Q: The target is the YjcQ protein from Bacillota, and the binder is an antibody Fv.

Target sequence: MAKDDYDVVVFRILVYLYAIFKGKQIFDQHIFLKVISKVEEDYLYRVLEMMQSEGLIEGLQFRKAWGGVVILINDLDDISITSDGIHYLLENSRMKKLKDFLSGQTGAIASLIQLVFTVV

Starting design: VH: QVQLVQSGAEVKKPGSSVKVSCKASGYTFTDYSISWVRQAPGQGLEYLGYITPKLGFTNYNDKFKGRVTITADKSTSTAYMELSSLRSEDTAVYYCARGSPRRSSRPLDVWGQGTMVTVSS VL: DVVMTQSPLSLPVTLGQPASISCRSSQSRFKRLLSLNLYWFQQRPGQSPRRLIYKGSNRDSGVPDRFSGSGSGTDFTLKISRVEAEDVGVYYCMQHLSSPYTFGQGTKLEIK

Predicted complex (target, then binder):
């Protein structure tokens, strides 16, 4: 499974934003970039634009440049998860598979999964 | 008026620890991070780390791995920076500064007056 | 660590003349995010640092309009259109994108 696969990047973004929504994490650009790992900048913006157009996230403002290049024109820390984004993360079958797969790894993503999905 | 007031100058021996306080006023303490930055005599600025007082999250410069601890007391609106195993090269002015707020962050907008820490035998 | 390299390190200027300070980042990834996370500080003699420019080009409240920030990619510039006596001090750029956040070496501005 490639680290820059669309669904993998979506999962990593939604888990991080859900941790923030639950009050268990703050938005920090350094942490965000570390969580999404090996992603090219132009690809990141296309992923974010698509997630927002599908209603999974909100708060970002984009502009198209020549050649269809997506440019973020406000602050990355204006991002927030929507209720549809939360439900997608928790209920979508692909997201559930990614949760199980990535929870077995090390680093920032595994720690976030534990933080967000801890059973009481 | 937003203000950060730091504790007074300290003289320390090598191998000891120092704990500098930074009392915030004029804003909601839990809405902003507190960063720590130091400046050796005649030298530039060096970032140490930050704390988010609301959640207690910290981030440290790996250069100081294991020697720096940043804490916050929400009830007194005071942040602390503790540096252990002091060396002569730790002689510097230590600043606290108000860090990034949530959303549309603008870091290091208000600085404390600085605390001189001198490490000598 | 991301290295921020300032030039020049010493900048003697005649009163009323322009001054220009450059800052270059070793960070080549996320260039557009970098330009949104670049900051400039002024430290007058004996004082704490003061933020002048946030997010590459935005002046803080109370900063005179003779100060301007610009740049893109990895190269950034602070300009003072007409240097005044009160502008004496050391100027630092800072990146706030990648931890540890790092400052340039500083540029000492002096009046000739």
């Amino acid at each position: 499974m490639a680290k820059d696969d669309y669904d993998v990047v979506v999962f990593r973004i939604l888990v991080y934003l859900y941790a923030i929504f639950k009050g268990k994490q703050i938005f920090d650009q350094h942490i965000f970039l570390k969580v999404i790992s090996k992603v090219e900048e132009d690809y990141l913006y296309r992923v974010l634009e698509m997630m927002q157009s599908e209603g999974l996230i909100e708060g970002l403002q984009f502009r198209k440049a020549w050649g269809g290049v997506v440019i973020l024109i406000n602050d990355l820390d204006d991002i927030s998860i929507t209720s549809d984004g939360i439900h997608y993360l928790l209920e979508n079958s692909r997201m559930k598979k990614l949760k199980d797969f990535l929870s077995g790894q090390t680093g920032a993503i595994a720690s976030l999964i534990q933080l967000v999905f801890t059973v009481v | 008026q937003v203000q950060l007031v730091q504790s007074g100058a300290e003289v320390k021996k090598p191998g000891s620890s120092v704990k500098v306080s930074c009392k915030a006023s004029g804003y909601t303490f839990t809405d902003y991070s507190i960063s720590w930055v130091r400046q050796a005599p005649g030298q530039g600025l060096e970032y140490l780390g930050y704390i988010t007082p609301k959640l207690g999250f910290t981030n440290y410069n790996d250069k100081f791995k294991g020697r720096v601890t940043i804490t916050a007391d929400k009830s007194t609106s005071t942040a602390y920076m503790e540096l252990s195993s002091l060396r002569s090269e730790d002689t510097a002015v230590y600043y606290c500064a108000r860090g990034s707020p949530r959303r549309s962050s603008r870091p290091l907008d208000v600085w404390g007056q600085g605390t001189m820490v001198t490490v000598s035998s | 660590d991301v290295v921020m390299t300032q030039s020049p390190l010493s900048l003697p200027v005649t009163l009323g003349q322009p001054a220009s300070i450059s800052c270059r980042s070793s960070q080549s990834r996320f260039k557009r995010l970098l330009s949104l996370n670049l900051y400039w500080f002024q430290q007058r003699p004996g004082q704490s640092p003061r933020r002048l420019i946030y997010k590459g080009s935005n002046r803080d409240s109370g900063v005179p309009d003779r100060f301007s920030g610009s740049g893109s990619g990895t190269d950034f510039t602070l300009k003072i259109s007409r240097v005044e006596a009160e502008d004496v001090g050391v100027y630092y750029c800072m990146q706030h994108l990648s931890s540890p956040y790092t400052f340039g070496q500083g540029t000492k501005l002096e009046i000739k």

How does the antibody sit on the target?

A: All structures and binding effects here are computed predictions, not measurements. Numbering is sequential along each chain.

Light-chain CDR-L1 lies along target Val39, Glu41 and Asp42, while CDR-L3 meets target Gln29 and His30. Heavy-chain CDR-H2 covers target Gly23 to Ile26 and reaches Asp28, and CDR-H3 hydrogen-bonds to target Asp77 and Asp78.

Q: What happens on changing light-chain arginine 29 to valine?

A: Arg29 hydrogen-bonds to the backbone of target Val39. The change is predicted to destabilize the complex severely, and no reliable pose emerges. Valine's short side chain cannot donate that bond, which may explain the loss.

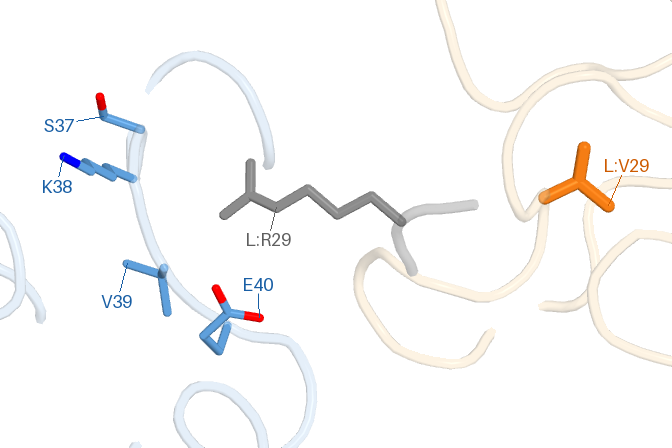
Light-chain arginine 29 to valine, laid onto the earlier pose, with the old side chain gray, the new one orange and target Ser37 to Glu40 blue. In every panel, a dashed line is a polar contact in that particular model; the description keeps to bonds found in a majority of the models.

Q: And heavy-chain tyrosine 50 to aspartate with arginine 103 to lysine?

A: Tyr50 hydrogen-bonds to target Asp28, and Arg103 to the backbone of target Asp78. Predicted affinity is lower. The new pose is uncertain. Aspartate might repel target Asp28, but either change could be responsible.

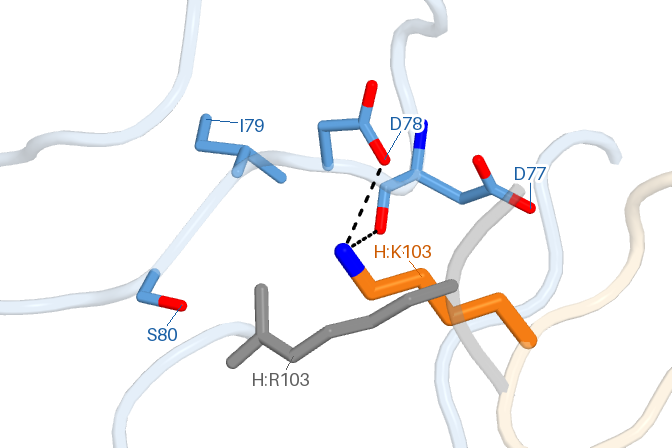
Heavy-chain arginine 103 to lysine, with target Asp77 to Ser80.

Q: What about light-chain phenylalanine 30 to arginine with leucine 36 to threonine?

A: Phe30 rests against target Leu33 and Glu41, while Leu36 grazes target Asn74. The pair is predicted to be very damaging. It cannot be placed confidently, though a charge plausibly suits target Leu33 less than a hydrophobic ring does.

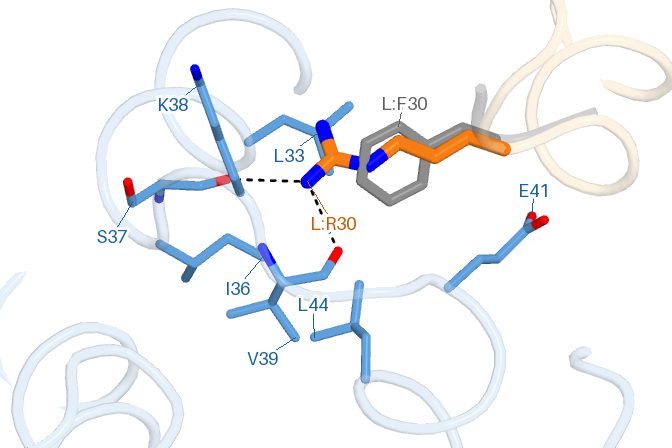
Light-chain phenylalanine 30 to arginine, with target Leu33, Glu41 and Leu44.

Q: Light-chain lysine 55 to asparagine?

A: Lys55, in CDR-L2, forms a salt bridge with target Asp75. The change is predicted to be tolerated, without gain. Asparagine only brushes that aspartate, suggesting the bridge adds little, as is common when water competes for the charges.

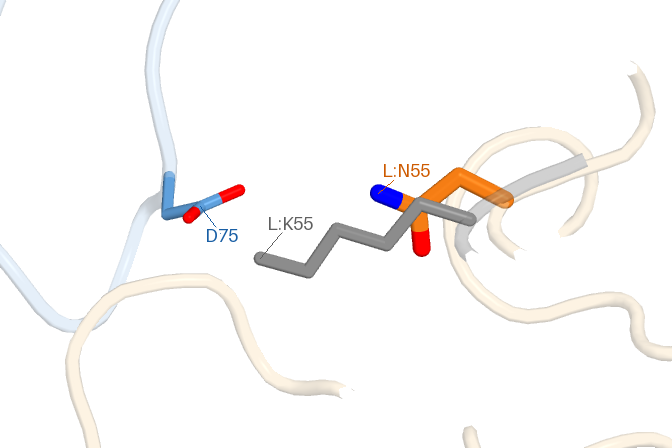
Light-chain lysine 55 to asparagine, with target Asp75.

Q: How does heavy-chain tyrosine 50 to lysine fare with light-chain phenylalanine 30 to isoleucine?

A: The tyrosine bonds to target Asp28, and the phenylalanine contacts target Leu33 and Glu41. This variant is far inferior by the score and has no dependable pose. Even a complementary charge and a hydrophobic replacement fall short together, so ring shape may matter at one or both sites.

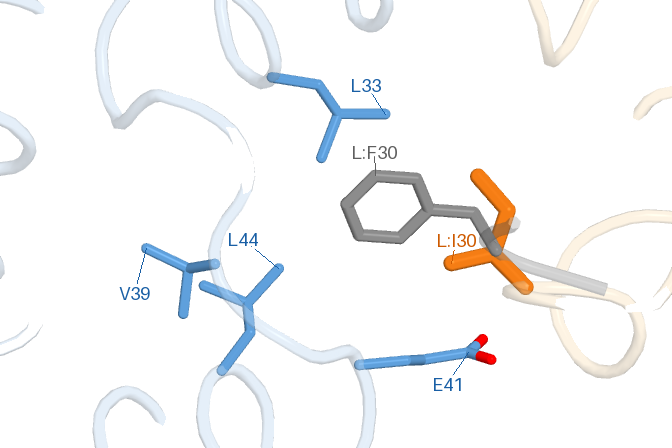
Light-chain phenylalanine 30 to isoleucine, with target Leu33, Val39, Glu41 and Leu44.

Q: Heavy-chain serine 104 to arginine with serine 105 to asparagine?

A: Both serines hydrogen-bond to target Asp77 through their backbones, and Ser105 also uses its hydroxyl. Predicted affinity is about the same. Asn105 keeps a backbone bond while Arg104 scarcely reaches the aspartate, so the full set of bonds seems unnecessary.

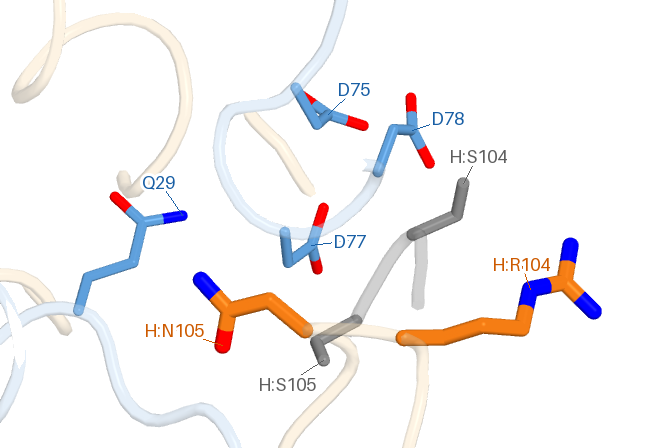
Heavy-chain serine 104 to arginine and serine 105 to asparagine, with target Gln29, Asp75, Asp77 and Asp78.

Q: Light-chain leucine 36 to phenylalanine with serine 99 to arginine?

A: Leu36 lightly touches target Asn74, and Ser99 sits against target His30, bonding to it through its own backbone. Predicted affinity is much lower. No trustworthy pose shows why, although either larger side chain could crowd the interface.

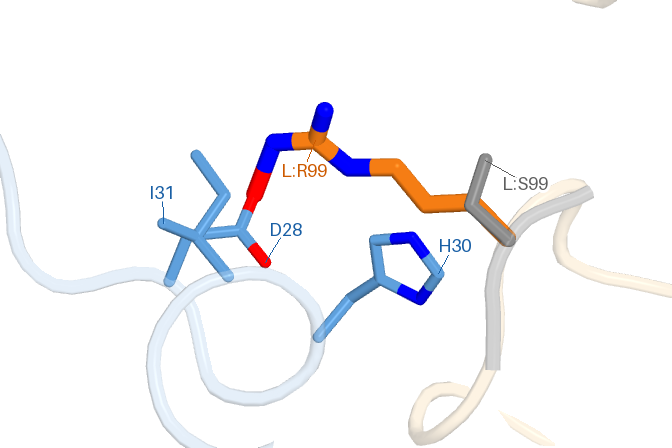
Light-chain serine 99 to arginine, with target Asp28, His30 and Ile31.

Q: Light-chain glycine 56 to alanine with serine 98 to glutamate?

A: Gly56 has no consistent target contact, and Ser98 skims target His30. The score is essentially unchanged. So are the contacts, which fits two peripheral positions.

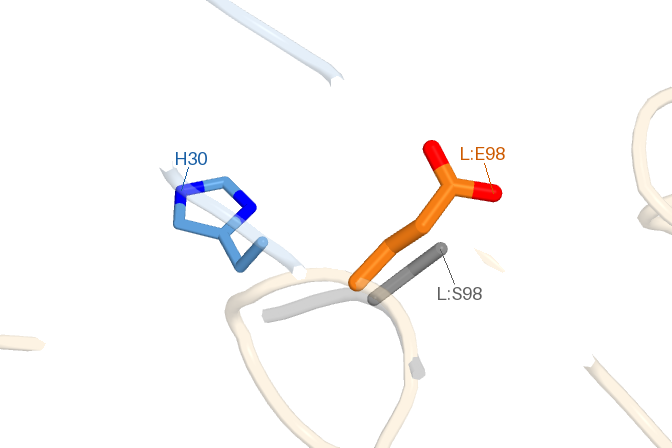
Light-chain serine 98 to glutamate, with target His30.

Q: What does heavy-chain serine 105 to alanine do?

A: Ser105 bonds to target Asp77 through backbone and hydroxyl. Alanine is predicted to be tolerated, leaving the starting design as the current lead. Those bonds disappear, while light-chain Phe30 gains contact with target Leu44. They appear dispensable or easily offset.

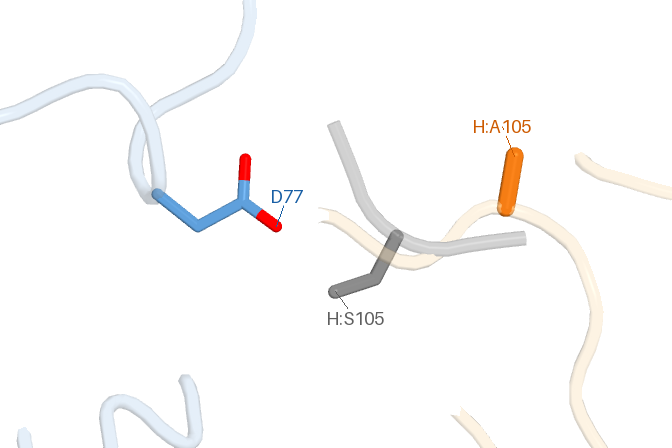
Heavy-chain serine 105 to alanine, with target Asp77.

Q: Light-chain serine 98 to glutamate with serine 99 to tyrosine?

A: Both serines meet target His30, Ser98 faintly and Ser99 through packing and a backbone bond. The pair is predicted to stabilize the complex, and this becomes the current lead. Glu98 remains marginal, and Tyr99 lies against the histidine without that bond. Heavy-chain Tyr50 gains a hydrogen bond to target His30, while heavy-chain Phe57 leaves target Gln25. The rearrangement around the histidine may help, but neither change is tested alone.

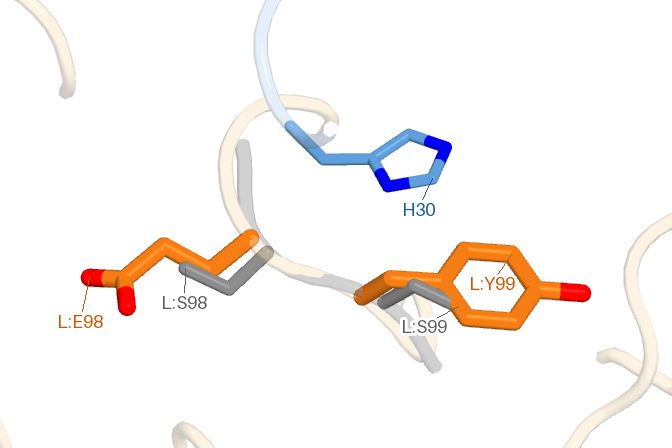
Light-chain serine 98 to glutamate and serine 99 to tyrosine, with target His30.

Q: And heavy-chain phenylalanine 57 to glutamine?

A: In the current lead, Phe57 leans on target Ile31. The change is predicted to be advantageous and is carried forward. Gln57 only grazes target Gln25 and Ile26, but heavy-chain Lys54 and Leu55 settle onto target Ile26, and light-chain Leu33 onto target Leu33. Packing is lost between heavy-chain Thr52 and target Ile26, and between light-chain Lys55 and target Asp75. Removing the ring may let the loop seat better.

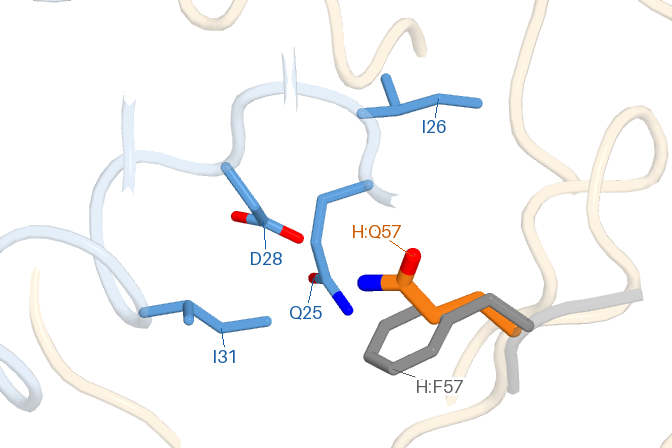
Heavy-chain phenylalanine 57 to glutamine, with target Gln25, Ile26, Asp28 and Ile31.

Q: Heavy-chain threonine 52 to isoleucine with arginine 102 to serine?

A: Both old residues brush target Ile26, and Arg102 also skirts target Phe27 and Asp77. The variant scores about level with the current lead and is not kept. Ile52 packs against target Ile26 as heavy-chain Lys54 loses that contact, perhaps an even trade. Ser102 no longer reaches target Asp77.

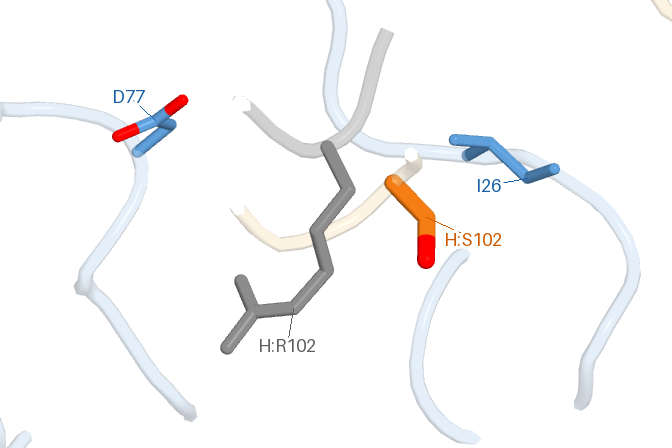
Heavy-chain arginine 102 to serine, with target Ile26 and Asp77.

Q: What about heavy-chain threonine 52 to serine with leucine 55 to isoleucine?

A: Thr52 just reaches target Ile26, and Leu55 covers target Gln25 and Ile26. The variant is inferior by the score. Both replacements keep those contacts, so the cause may be indirect. Target His30 loses its bond to heavy-chain Tyr50 and packing with light-chain Tyr101, and target Ile26 loses heavy-chain Lys54. New hydrogen bonds from heavy-chain Gln57 and light-chain Tyr99 apparently do not compensate.

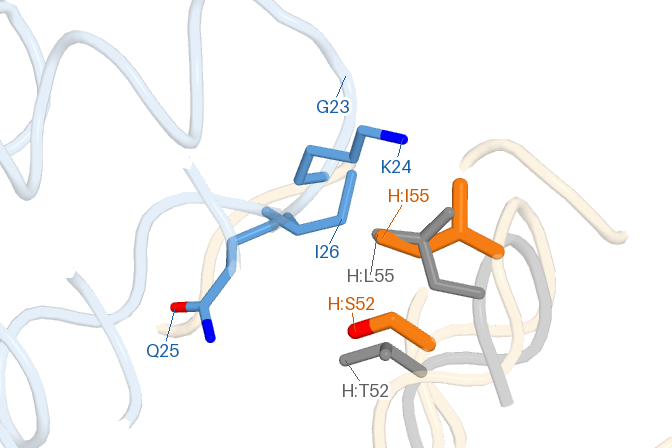
Heavy-chain threonine 52 to serine and leucine 55 to isoleucine, with target Gly23 to Ile26.

Q: Light-chain arginine 32 to lysine with asparagine 37 to glycine?

A: Arg32 forms a salt bridge with target Asp42, a backbone bond to target Glu41, and packing with target Glu41, Tyr45 and Ile71. Asn37 hydrogen-bonds to target Gln29. The pair is predicted to destabilize the complex greatly. Lysine keeps everything except target Ile71, whereas glycine loses target contact altogether. The missing asparagine bond or a looser loop could be responsible, but contacts also shift elsewhere and neither change is isolated.

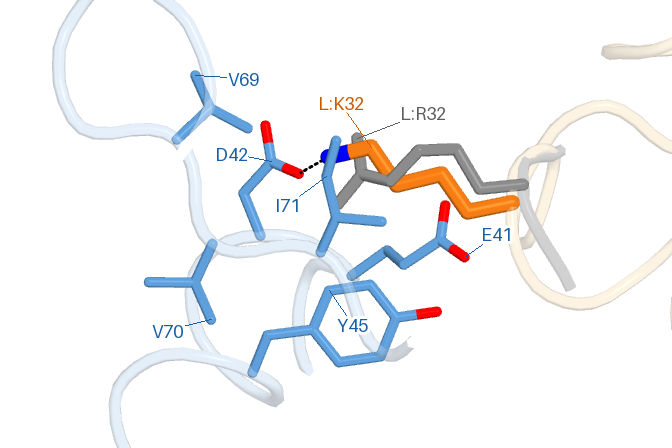
Light-chain arginine 32 to lysine, with target Glu41, Asp42, Tyr45 and Ile71.

Q: Heavy-chain serine 104 to isoleucine?

A: The Ser104 backbone bonds to target Asp77. Isoleucine is predicted to be damaging. It drops that bond and lies against target Ile26 and Asp28. The earlier Arg104 variant lost the bond without penalty, so the likelier problem is a branched, nonpolar group beside an aspartate.

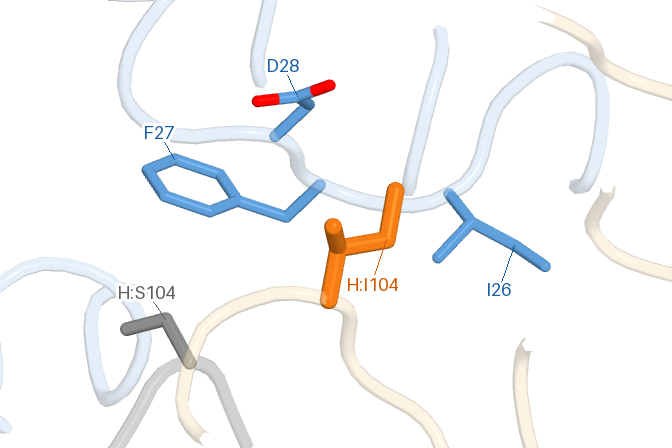
Heavy-chain serine 104 to isoleucine, with the old binder laid onto the new pose beside target Ile26, Phe27 and Asp28.

Q: How about light-chain arginine 32 to tyrosine?

A: Arg32 pairs with target Asp42 and lies across target Glu41, Tyr45 and Ile71. Predicted affinity hardly moves, and the current lead stays. Tyrosine keeps the packing and backbone bond without the salt bridge, suggesting that positive charge is optional here.

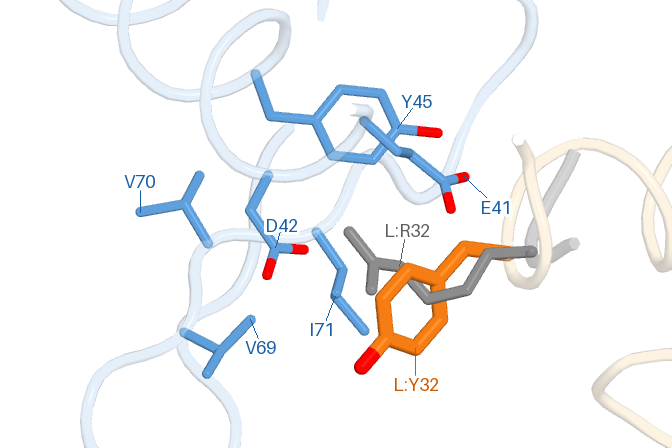
Light-chain arginine 32 to tyrosine, with target Glu41, Asp42, Tyr45 and Ile71.

Q: And heavy-chain threonine 52 to phenylalanine with light-chain tyrosine 99 to serine?

A: Thr52 makes glancing contact with target Ile26, and Tyr99 rests on target His30. Predicted affinity is higher, and both changes are kept. Phe52 spans target Ile26 and Asp28, and Ser99 regains its backbone bond to target His30. Heavy-chain Gln57 packs against target Ile26 and bonds to its backbone. Heavy-chain Tyr50 gains packing on target Asp28 but loses its histidine bond, and light-chain Leu97 leaves target Gln29. Fuller packing and the restored bond may both contribute.

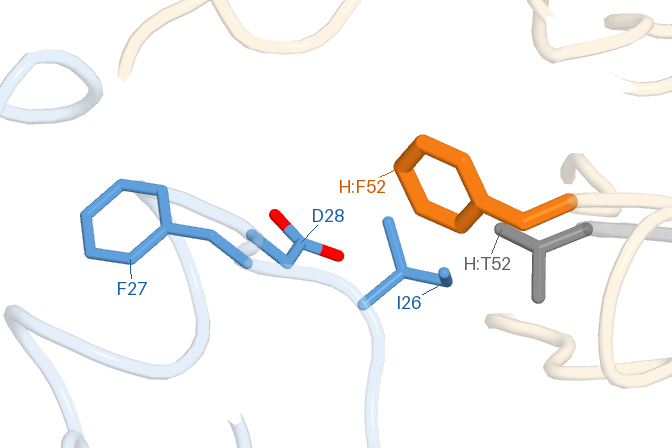
Heavy-chain threonine 52 to phenylalanine, with target Ile26, Phe27 and Asp28.

Q: Which design is best overall?

A: That variant, with predicted affinity far above the start and a confidently modelled interface. It carries heavy-chain threonine 52 to phenylalanine, heavy-chain phenylalanine 57 to glutamine and light-chain serine 98 to glutamate.

Its sequence: VH: QVQLVQSGAEVKKPGSSVKVSCKASGYTFTDYSISWVRQAPGQGLEYLGYIFPKLGQTNYNDKFKGRVTITADKSTSTAYMELSSLRSEDTAVYYCARGSPRRSSRPLDVWGQGTMVTVSS VL: DVVMTQSPLSLPVTLGQPASISCRSSQSRFKRLLSLNLYWFQQRPGQSPRRLIYKGSNRDSGVPDRFSGSGSGTDFTLKISRVEAEDVGVYYCMQHLESPYTFGQGTKLEIK

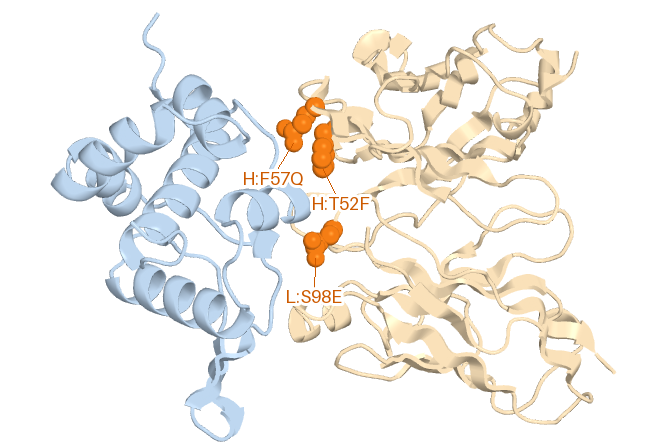
The final complex, with the target pale blue, the binder pale orange and side chains that differ from the start as orange spheres.

Q: What does this target want from a binder?

A: In the light chain, the predictions favor CDR-L1 backbone bonds to target Glu41, a long hydrogen-bond donor at 29, and a large side chain at 32 to cover target Tyr45 and Ile71. On evidence from paired changes, they also favor keeping aromatic Phe30 and polar Asn37, with serine or tyrosine at 99 against target His30.

In the heavy chain, they favor CDR-H2 fitted around target Ile26 and Asp28, with glutamine over phenylalanine at 57. Aromatic Tyr50 and Phe52 and hydrophobic Leu55 complete that patch, though their individual contributions are untested.

The light-chain Lys55 salt bridge and heavy-chain Ser105 hydroxyl look optional. The predictions argue against branched, nonpolar replacements at light-chain 29 and heavy-chain 104, and against enlarging light-chain 36 and 99 together.